Changing a minibinder against nucleoside 2-deoxyribosyltransferase

The target is nucleoside 2-deoxyribosyltransferase from Flavobacteriaceae.

Target sequence: MKAYISVDTETRKLLGKEIIALGMAMSSANVEHFIFVDKYAMEAGQEAEFMQKAMKEIDTSNFIIVEATKVNVTSCVELGYAKAKRKPIVYLQKAEAETNEVLFALSNFHILYSSPKDLFDQLSEFLKNVLPQN

Starting binder sequence: MTRYERELKRRFRRLFRRSMKRYRRMKKKHGPKDEKTRKLLVLIQKMQKFFNRENFEGLEVAVEILEDFLEKLDAQ

Predicted complex (target, then binder):
Amino acid sequence: MKAYISVDTETRKLLGKEIIALGMAMSSANVEHFIFVDKYAMEAGQEAEFMQKAMKEIDTSNFIIVEATKVNVTSCVELGYAKAKRKPIVYLQKAEAETNEVLFALSNFHILYSSPKDLFDQLSEFLKNVLPQN
Amino acid sequence: MTRYERELKRRFRRLFRRSMKRYRRMKKKHGPKDEKTRKLLVLIQKMQKFFNRENFEGLEVAVEILEDFLEKLDAQ
Repeated sequence: MKAYISVDTETRKLLGKEIIALGMAMSSANVEHFIFVDKYAMEAGQEAEFMQKAMKEIDTSNFIIVEATKVNVTSCVELGYAKAKRKPIVYLQKAEAETNEVLFALSNFHILYSSPKDLFDQLSEFLKNVLPQN
Repeated sequence: MTRYERELKRRFRRLFRRSMKRYRRMKKKHGPKDEKTRKLLVLIQKMQKFFNRENFEGLEVAVEILEDFLEKLDAQ
């Protein structure tokens, strides 16, 4: 079981504790997760190559998790691709943030969290109850 | 090393002893493949990794999560 984590470099830095909590939930549920910006050095002029690699990783993932507290163009492209590939999409945001209506509408599941611990709890419950249907 | 970091390391050492003791007890009673027993070990290992790397942001999050997890186990 593998998830693609849709998050850009800026959001990855701003939400460090939240991404740590996400990773702990995934590991404790024995679900592999992929964060593109943790694996590749992002260089100017390589955007098309990186988008092709991201799409390839989405192709091999069972579902997508988007951190949507802060909207970014890359996540919009990734969710559009994931939707076309019929991958389930989990929408994450801080509860106090404004909801991105487009990404929310594209997503199959939604988690609004109030803290890193709350994110861990809600995502752990989701992974336990929703995905074991295989 | 800051006062915050020293206190977090101290908190880690106490929690590590407590959680490992609980893990050994659960492993003996339910076996190593028990879902909650395996989950507890994974959380301990993640916390230890943050400690060993001196990743204090990660350590703080992991300590908080593991403390809450143990409290939930104790409430059963």

Every structure and every effect on binding described here is computed, not measured.

What happens when the starting binder takes E57Q/V61Q/I65V in its third helix?

Result: The variant is predicted to bind far worse, so the start remains the running best. Originally, binder Glu57 lies against target Gly16, Lys17 and Ile20, Val61 against target Lys17, Ile20 and Ala21, and Ile65 against target Ala21, Met24 and Phe120. The variant sits differently, with none of the new residues in steady contact. Polar glutamine at 61 and smaller valine at 65 probably cover this largely hydrophobic surface less well.

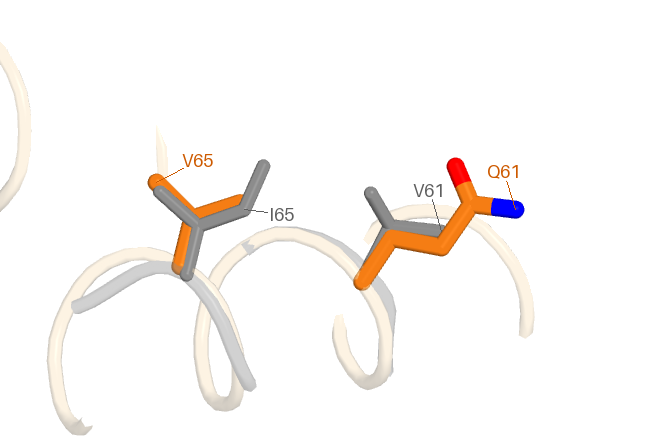
V61Q and I65V, with the old binder laid onto the new pose, old side chains gray and new ones orange; target residues, elsewhere blue, are too distant to draw. Here and below, any dashes link polar atoms that lie close in one sampled model; the text goes by what most predictions agree on, which may be fewer bonds.

What does V61I/I65L/K72V do in the same helix?

Result: It is predicted to impair binding greatly and is dropped. Binder Ile61 keeps valine's partners and adds target Pro116, while Leu65 trades target Ala21 for Lys17. Val72 cannot form lysine's salt bridge to target Asp121. Either the lost charge pair or the altered side-chain shapes could be responsible.

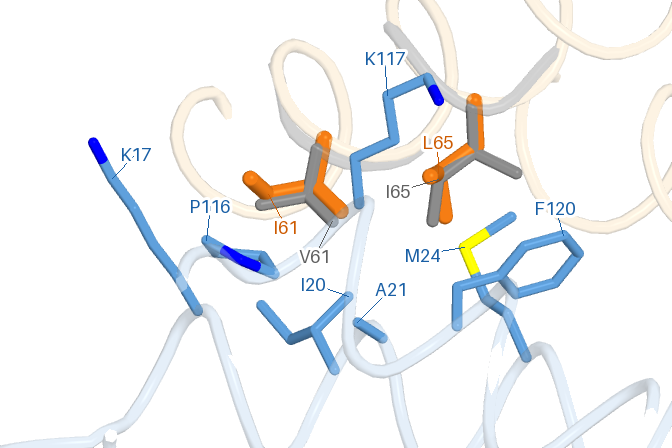
V61I and I65L among target Lys17, Ile20, Ala21, Met24, Pro116, Lys117 and Phe120.

How does K39I/Q45R, in the second helix, fare?

Result: It outperforms the start in silico and becomes the running best. Binder Lys39 rests on target Ser28, whereas Ile39 only grazes it, and binder Val42 also loses touch with that serine. Position 45 has no lasting target contact as glutamine or arginine. The contacts do not explain the gain.

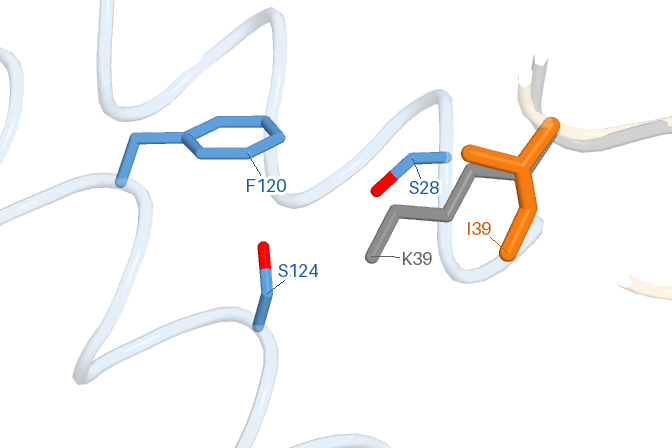
K39I with target Ser28, Phe120 and Ser124.

What follows from adding R38Q/A62V/I65R?

Result: This variant is predicted to bind much worse and is set aside. In the running best, binder Arg38, in the second helix, hydrogen-bonds to the backbone of target Ser28, Ala62 meets target Met24, and Ile65 fits among target Ala21, Met24, Lys117 and Phe120. The variant cannot be placed reliably. Burying arginine's charge in that hydrophobic patch is a plausible cost, though the other changes may contribute.

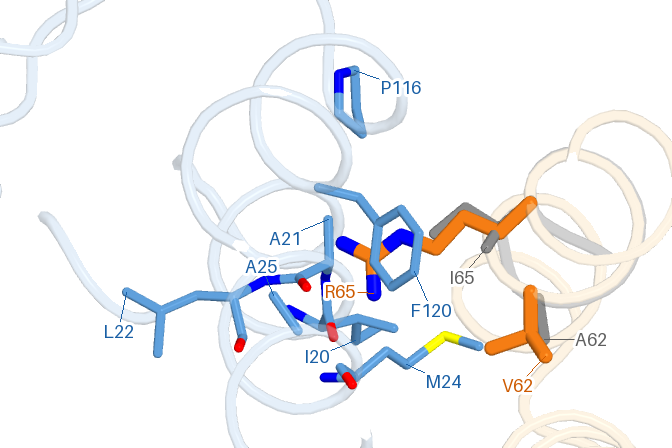
I65R and A62V laid onto the earlier design's pose, near target Ala21, Met24 and Phe120.

How does the second helix respond to L43I/K46R?

Result: The pair is predicted to impair binding and is not kept. Binder position 43 touches target Phe120 either way. Lys46 hydrogen-bonds to target Ser27, while Arg46 lies on target Met24 instead, and binder Glu35 gains a salt bridge to target Lys128. Isoleucine branches close to the backbone and may suit the helix less well, but neither change is tested alone.

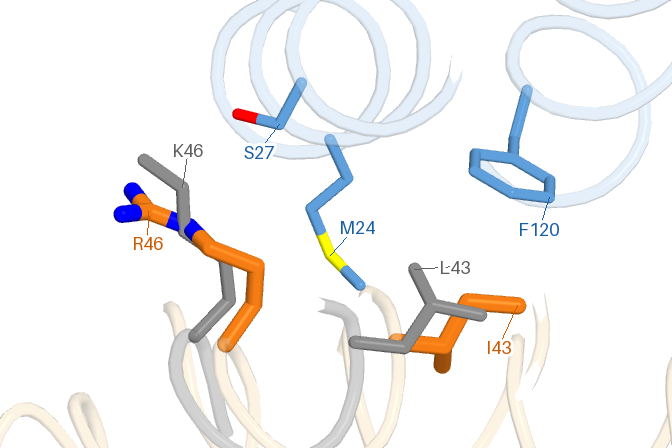
L43I and K46R beside target Met24, Ser27 and Phe120.

What is the effect of E57R/A62L?

Result: The variant underperforms by a wide margin in silico and is discarded. It has no dependable placement, so its contacts are unknown. Arginine at binder position 57 would bring positive charge near target Lys17, and leucine at 62 would add bulk where alanine already reaches target Met24. Repulsion and crowding are both reasonable guesses.

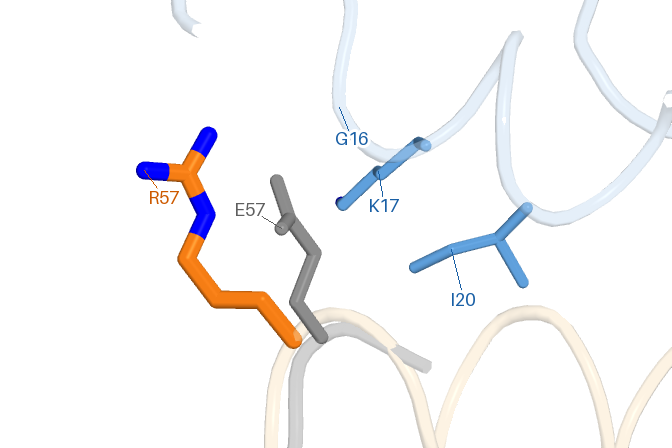
E57R with target Gly16, Lys17 and Ile20.

Where does F50Y/E57K/D68E lead?

Result: It is predicted to bind far worse, and the running best stands. Binder Tyr50, in the second helix, keeps phenylalanine's contact with target Ile20, and Lys57 keeps glutamate's neighbors. In the third helix, Glu68 loses aspartate's packing and salt bridge with target Lys117 while staying near the negative target Asp121. Charge pairing therefore seems poorer at 68, and perhaps at 57, where lysine now adjoins target Lys17.

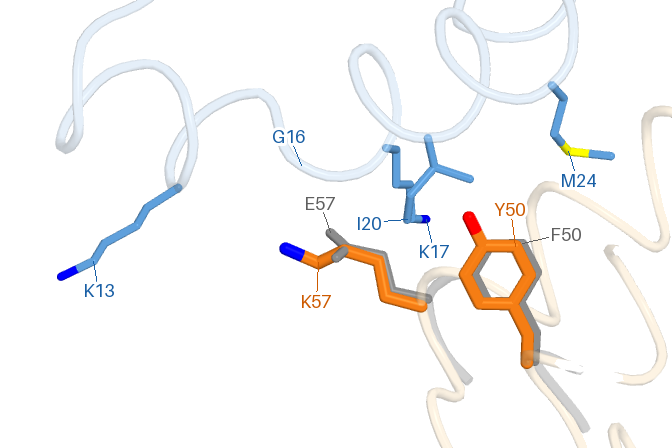
E57K and F50Y near target Lys13, Gly16, Lys17, Ile20 and Met24.

What about the hydrophobic exchanges L43I/V61L/I65L?

Result: Together they are predicted to impair binding severely, and none is retained. The original binder residues cover target Phe120 and the stretch from Lys17 to Met24, but the variant finds no trustworthy position on the target. Since all the replacements remain hydrophobic, the outcome suggests that size and branching matter too.

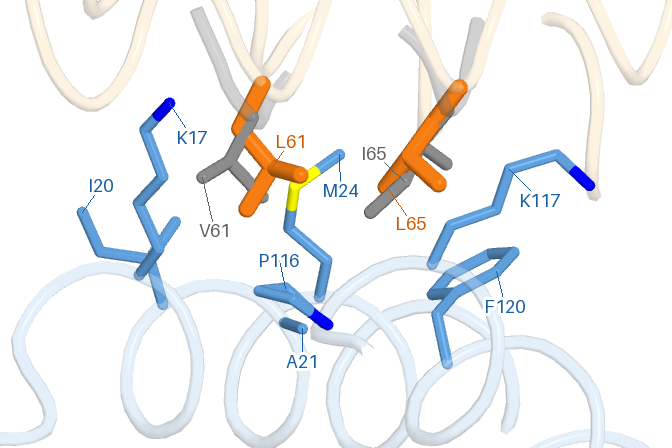
V61L and I65L with target Lys17, Ile20, Ala21, Met24 and Phe120.

How does L43F/G58A compare with the running best?

Result: It is predicted to bind about as well and is not adopted. Binder Phe43 extends leucine's contact with target Phe120 to Met24 and Ser28. Ala58, in the third helix, settles against target Ile20, which glycine hardly reaches. Binder Arg38 gains a hydrogen bond to target Asn30, while binder Glu57 loses target Ile20. The added contacts bring no net predicted benefit.

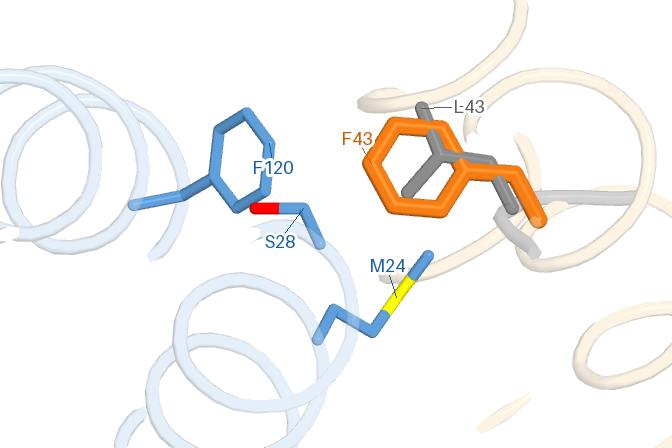
L43F beside target Met24, Ser28 and Phe120.

What comes of R38Y/E57R/I65T?

Result: In silico it underperforms heavily, leaving the running best in place. No reliable complex emerges. The changes remove the binder arginine that bonds to the backbone of target Ser28, reverse the charge beside target Lys17, and offer a small polar threonine to target Met24 and Phe120. Any of these could contribute.

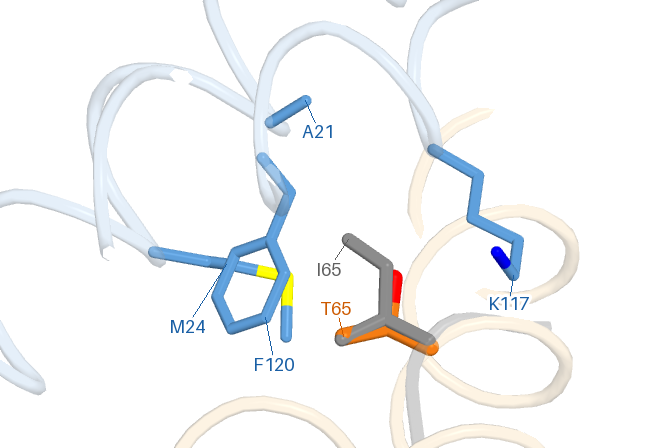
I65T laid onto the earlier design's pose, with target Ala21, Met24, Lys117 and Phe120.

How does the binder do with L43R/E57D/D68G?

Result: It is predicted to bind much worse, so these changes are dropped. Binder Arg43 still touches target Phe120 but brings charge to a hydrophobic spot. The shorter Asp57 reaches only target Lys17, and Gly68 gives up the salt bridge to target Lys117. Binder Arg38 and Lys46 also lose their hydrogen bonds to target Ser28 and Ser27. New packing by binder Lys46 and Glu60 apparently cannot compensate.

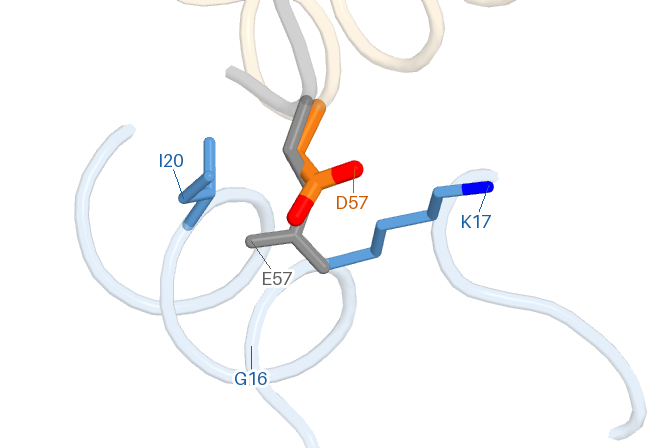
E57D with target Gly16, Lys17 and Ile20.

What does F50Y/E57F/G58L bring?

Result: The combination is predicted to impair binding sharply and is left behind. All three binder positions surround target Ile20 in the running best, while the variant's placement is too uncertain to read. Larger side chains, especially leucine in place of glycine, may overfill this corner.

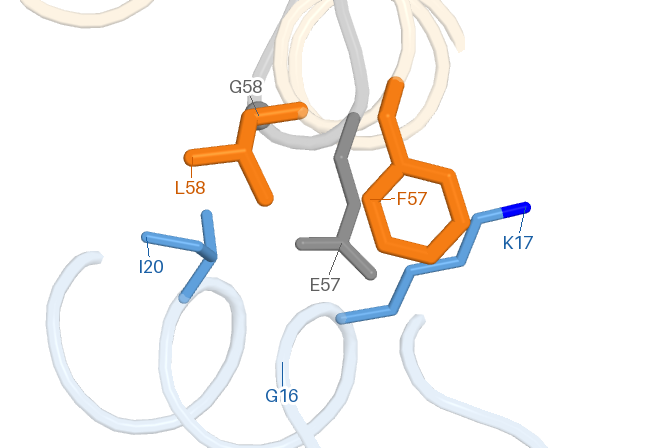
E57F and G58L with target Gly16, Lys17 and Ile20.

What happens with P32A/Q48R/G58A?

Result: The variant is predicted to bind better and becomes the running best. Binder Ala58 again rests its methyl group on target Ile20. Binder Lys46 gains contact with target Met24, and Glu57 loses target Gly16. Position 32, in a loop, and position 48, in the second helix, have no steady target partner before or after. Alanine at 58 may fill a small gap and stabilize its helix, but it brings no gain alongside L43F, so it cannot take sole credit.

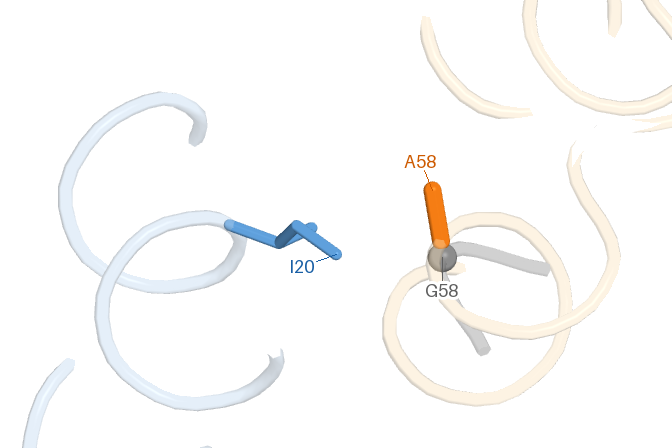
G58A next to target Ile20.

What difference does R22K/K29R/Q76E make?

Result: Predicted binding is essentially unchanged, and the running best stays. Binder positions 22 and 29 lie in the first helix and 76 at the chain's end, and none engages the target steadily in either form. That probably explains why these mild changes matter so little.

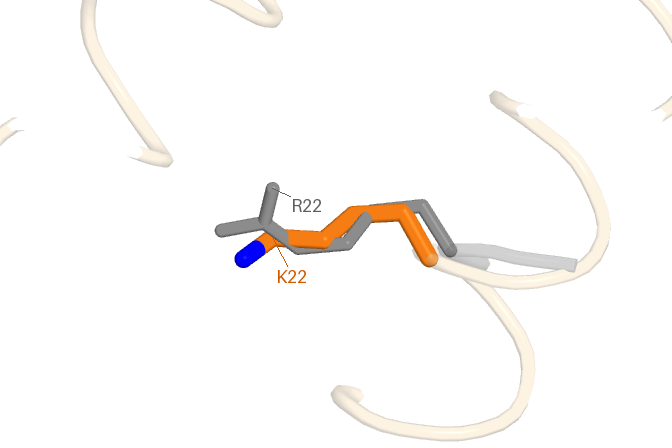
R22K, with no target residue near enough to draw.

How does R14K/L43F/K49G turn out?

Result: It performs about the same in silico and is not carried forward. Binder Phe43 again adds target Met24 and Ser28 to its contact with Phe120. Meanwhile binder Lys46 leaves target Met24, and Glu57 exchanges target Ile20 for Gly16. Positions 14 and 49, in the first and second helices, stay out of steady contact. Gains and losses may roughly cancel.

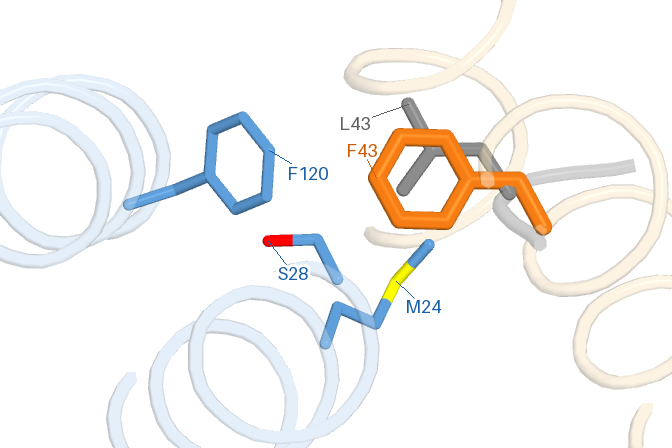
L43F among target Met24, Ser28 and Phe120.

What is the outcome of E57Y/E60A/K72H in the third helix?

Result: This variant is predicted to bind far worse and is not kept. Binder Tyr57 retains target Lys17 and Ile20, adds Gly16, and hydrogen-bonds to the backbone of Lys17. However, Ala60 loses glutamate's salt bridge to target Lys17, His72 loses lysine's to target Asp121, and binder Val61 slips off target Ala21. The missing charge pairs likely outweigh what tyrosine adds.

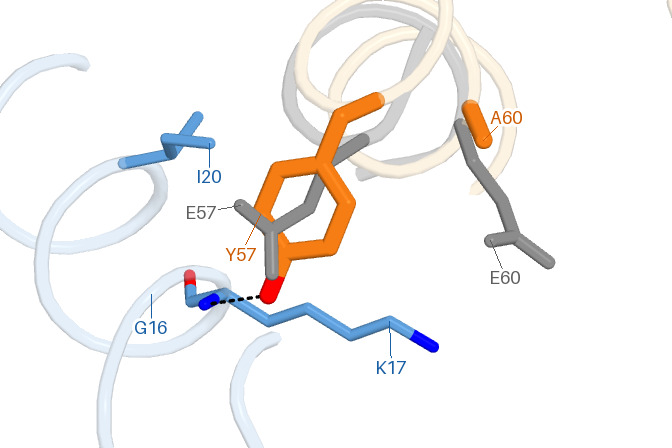
E57Y and E60A beside target Gly16, Lys17 and Ile20.

The best design overall carries P32A/K39I/Q45R/Q48R/G58A. It is predicted to bind far better than the start, with a confidently modelled interface.

Final binder sequence: MTRYERELKRRFRRLFRRSMKRYRRMKKKHGAKDEKTRILLVLIRKMRKFFNRENFEALEVAVEILEDFLEKLDAQ

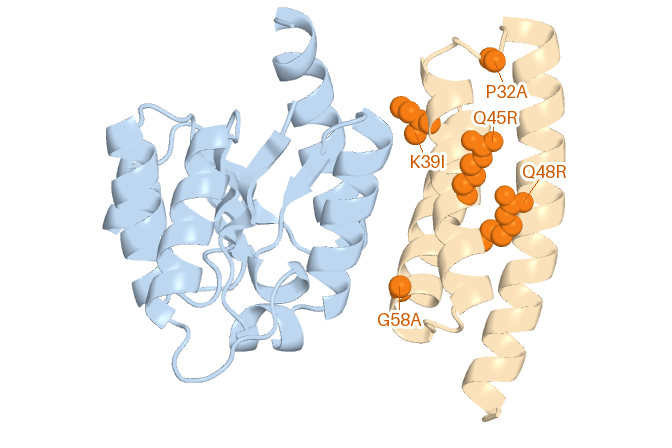
The final complex, with the target pale blue, the binder pale orange and side chains that differ from the start as orange spheres.

For this target, the predictions favor a closely fitted hydrophobic center on the binder's second and third helices. Binder Val61, Ala62 and Ile65 together cover target Ile20, Ala21, Met24 and Phe120. Binder Phe50 and a small Ala58 add to the cover of target Ile20, and Leu43 meets target Phe120, with phenylalanine apparently tolerated there.

Around that center, they favor complementary charges: binder Glu60 with target Lys17, binder Asp68 with target Lys117, binder Lys72 with target Asp121, and binder Glu35 with target Lys128. Binder Glu57 lies along target Lys17 and Ile20, Arg38 bonds to the backbone of target Ser28, and Val42 and Lys46 rest on target Ser27.

Because the changes come in groups, the warnings about single positions are inferences. The predictions disfavor variants that replace binder Glu57, Val61 or Ile65, even with similar residues, that put bulky side chains at 58 or 62, or that break the salt bridges at 60, 68 and 72. They favor keeping those residues' fit and charge while making modest changes at the edge of the interface.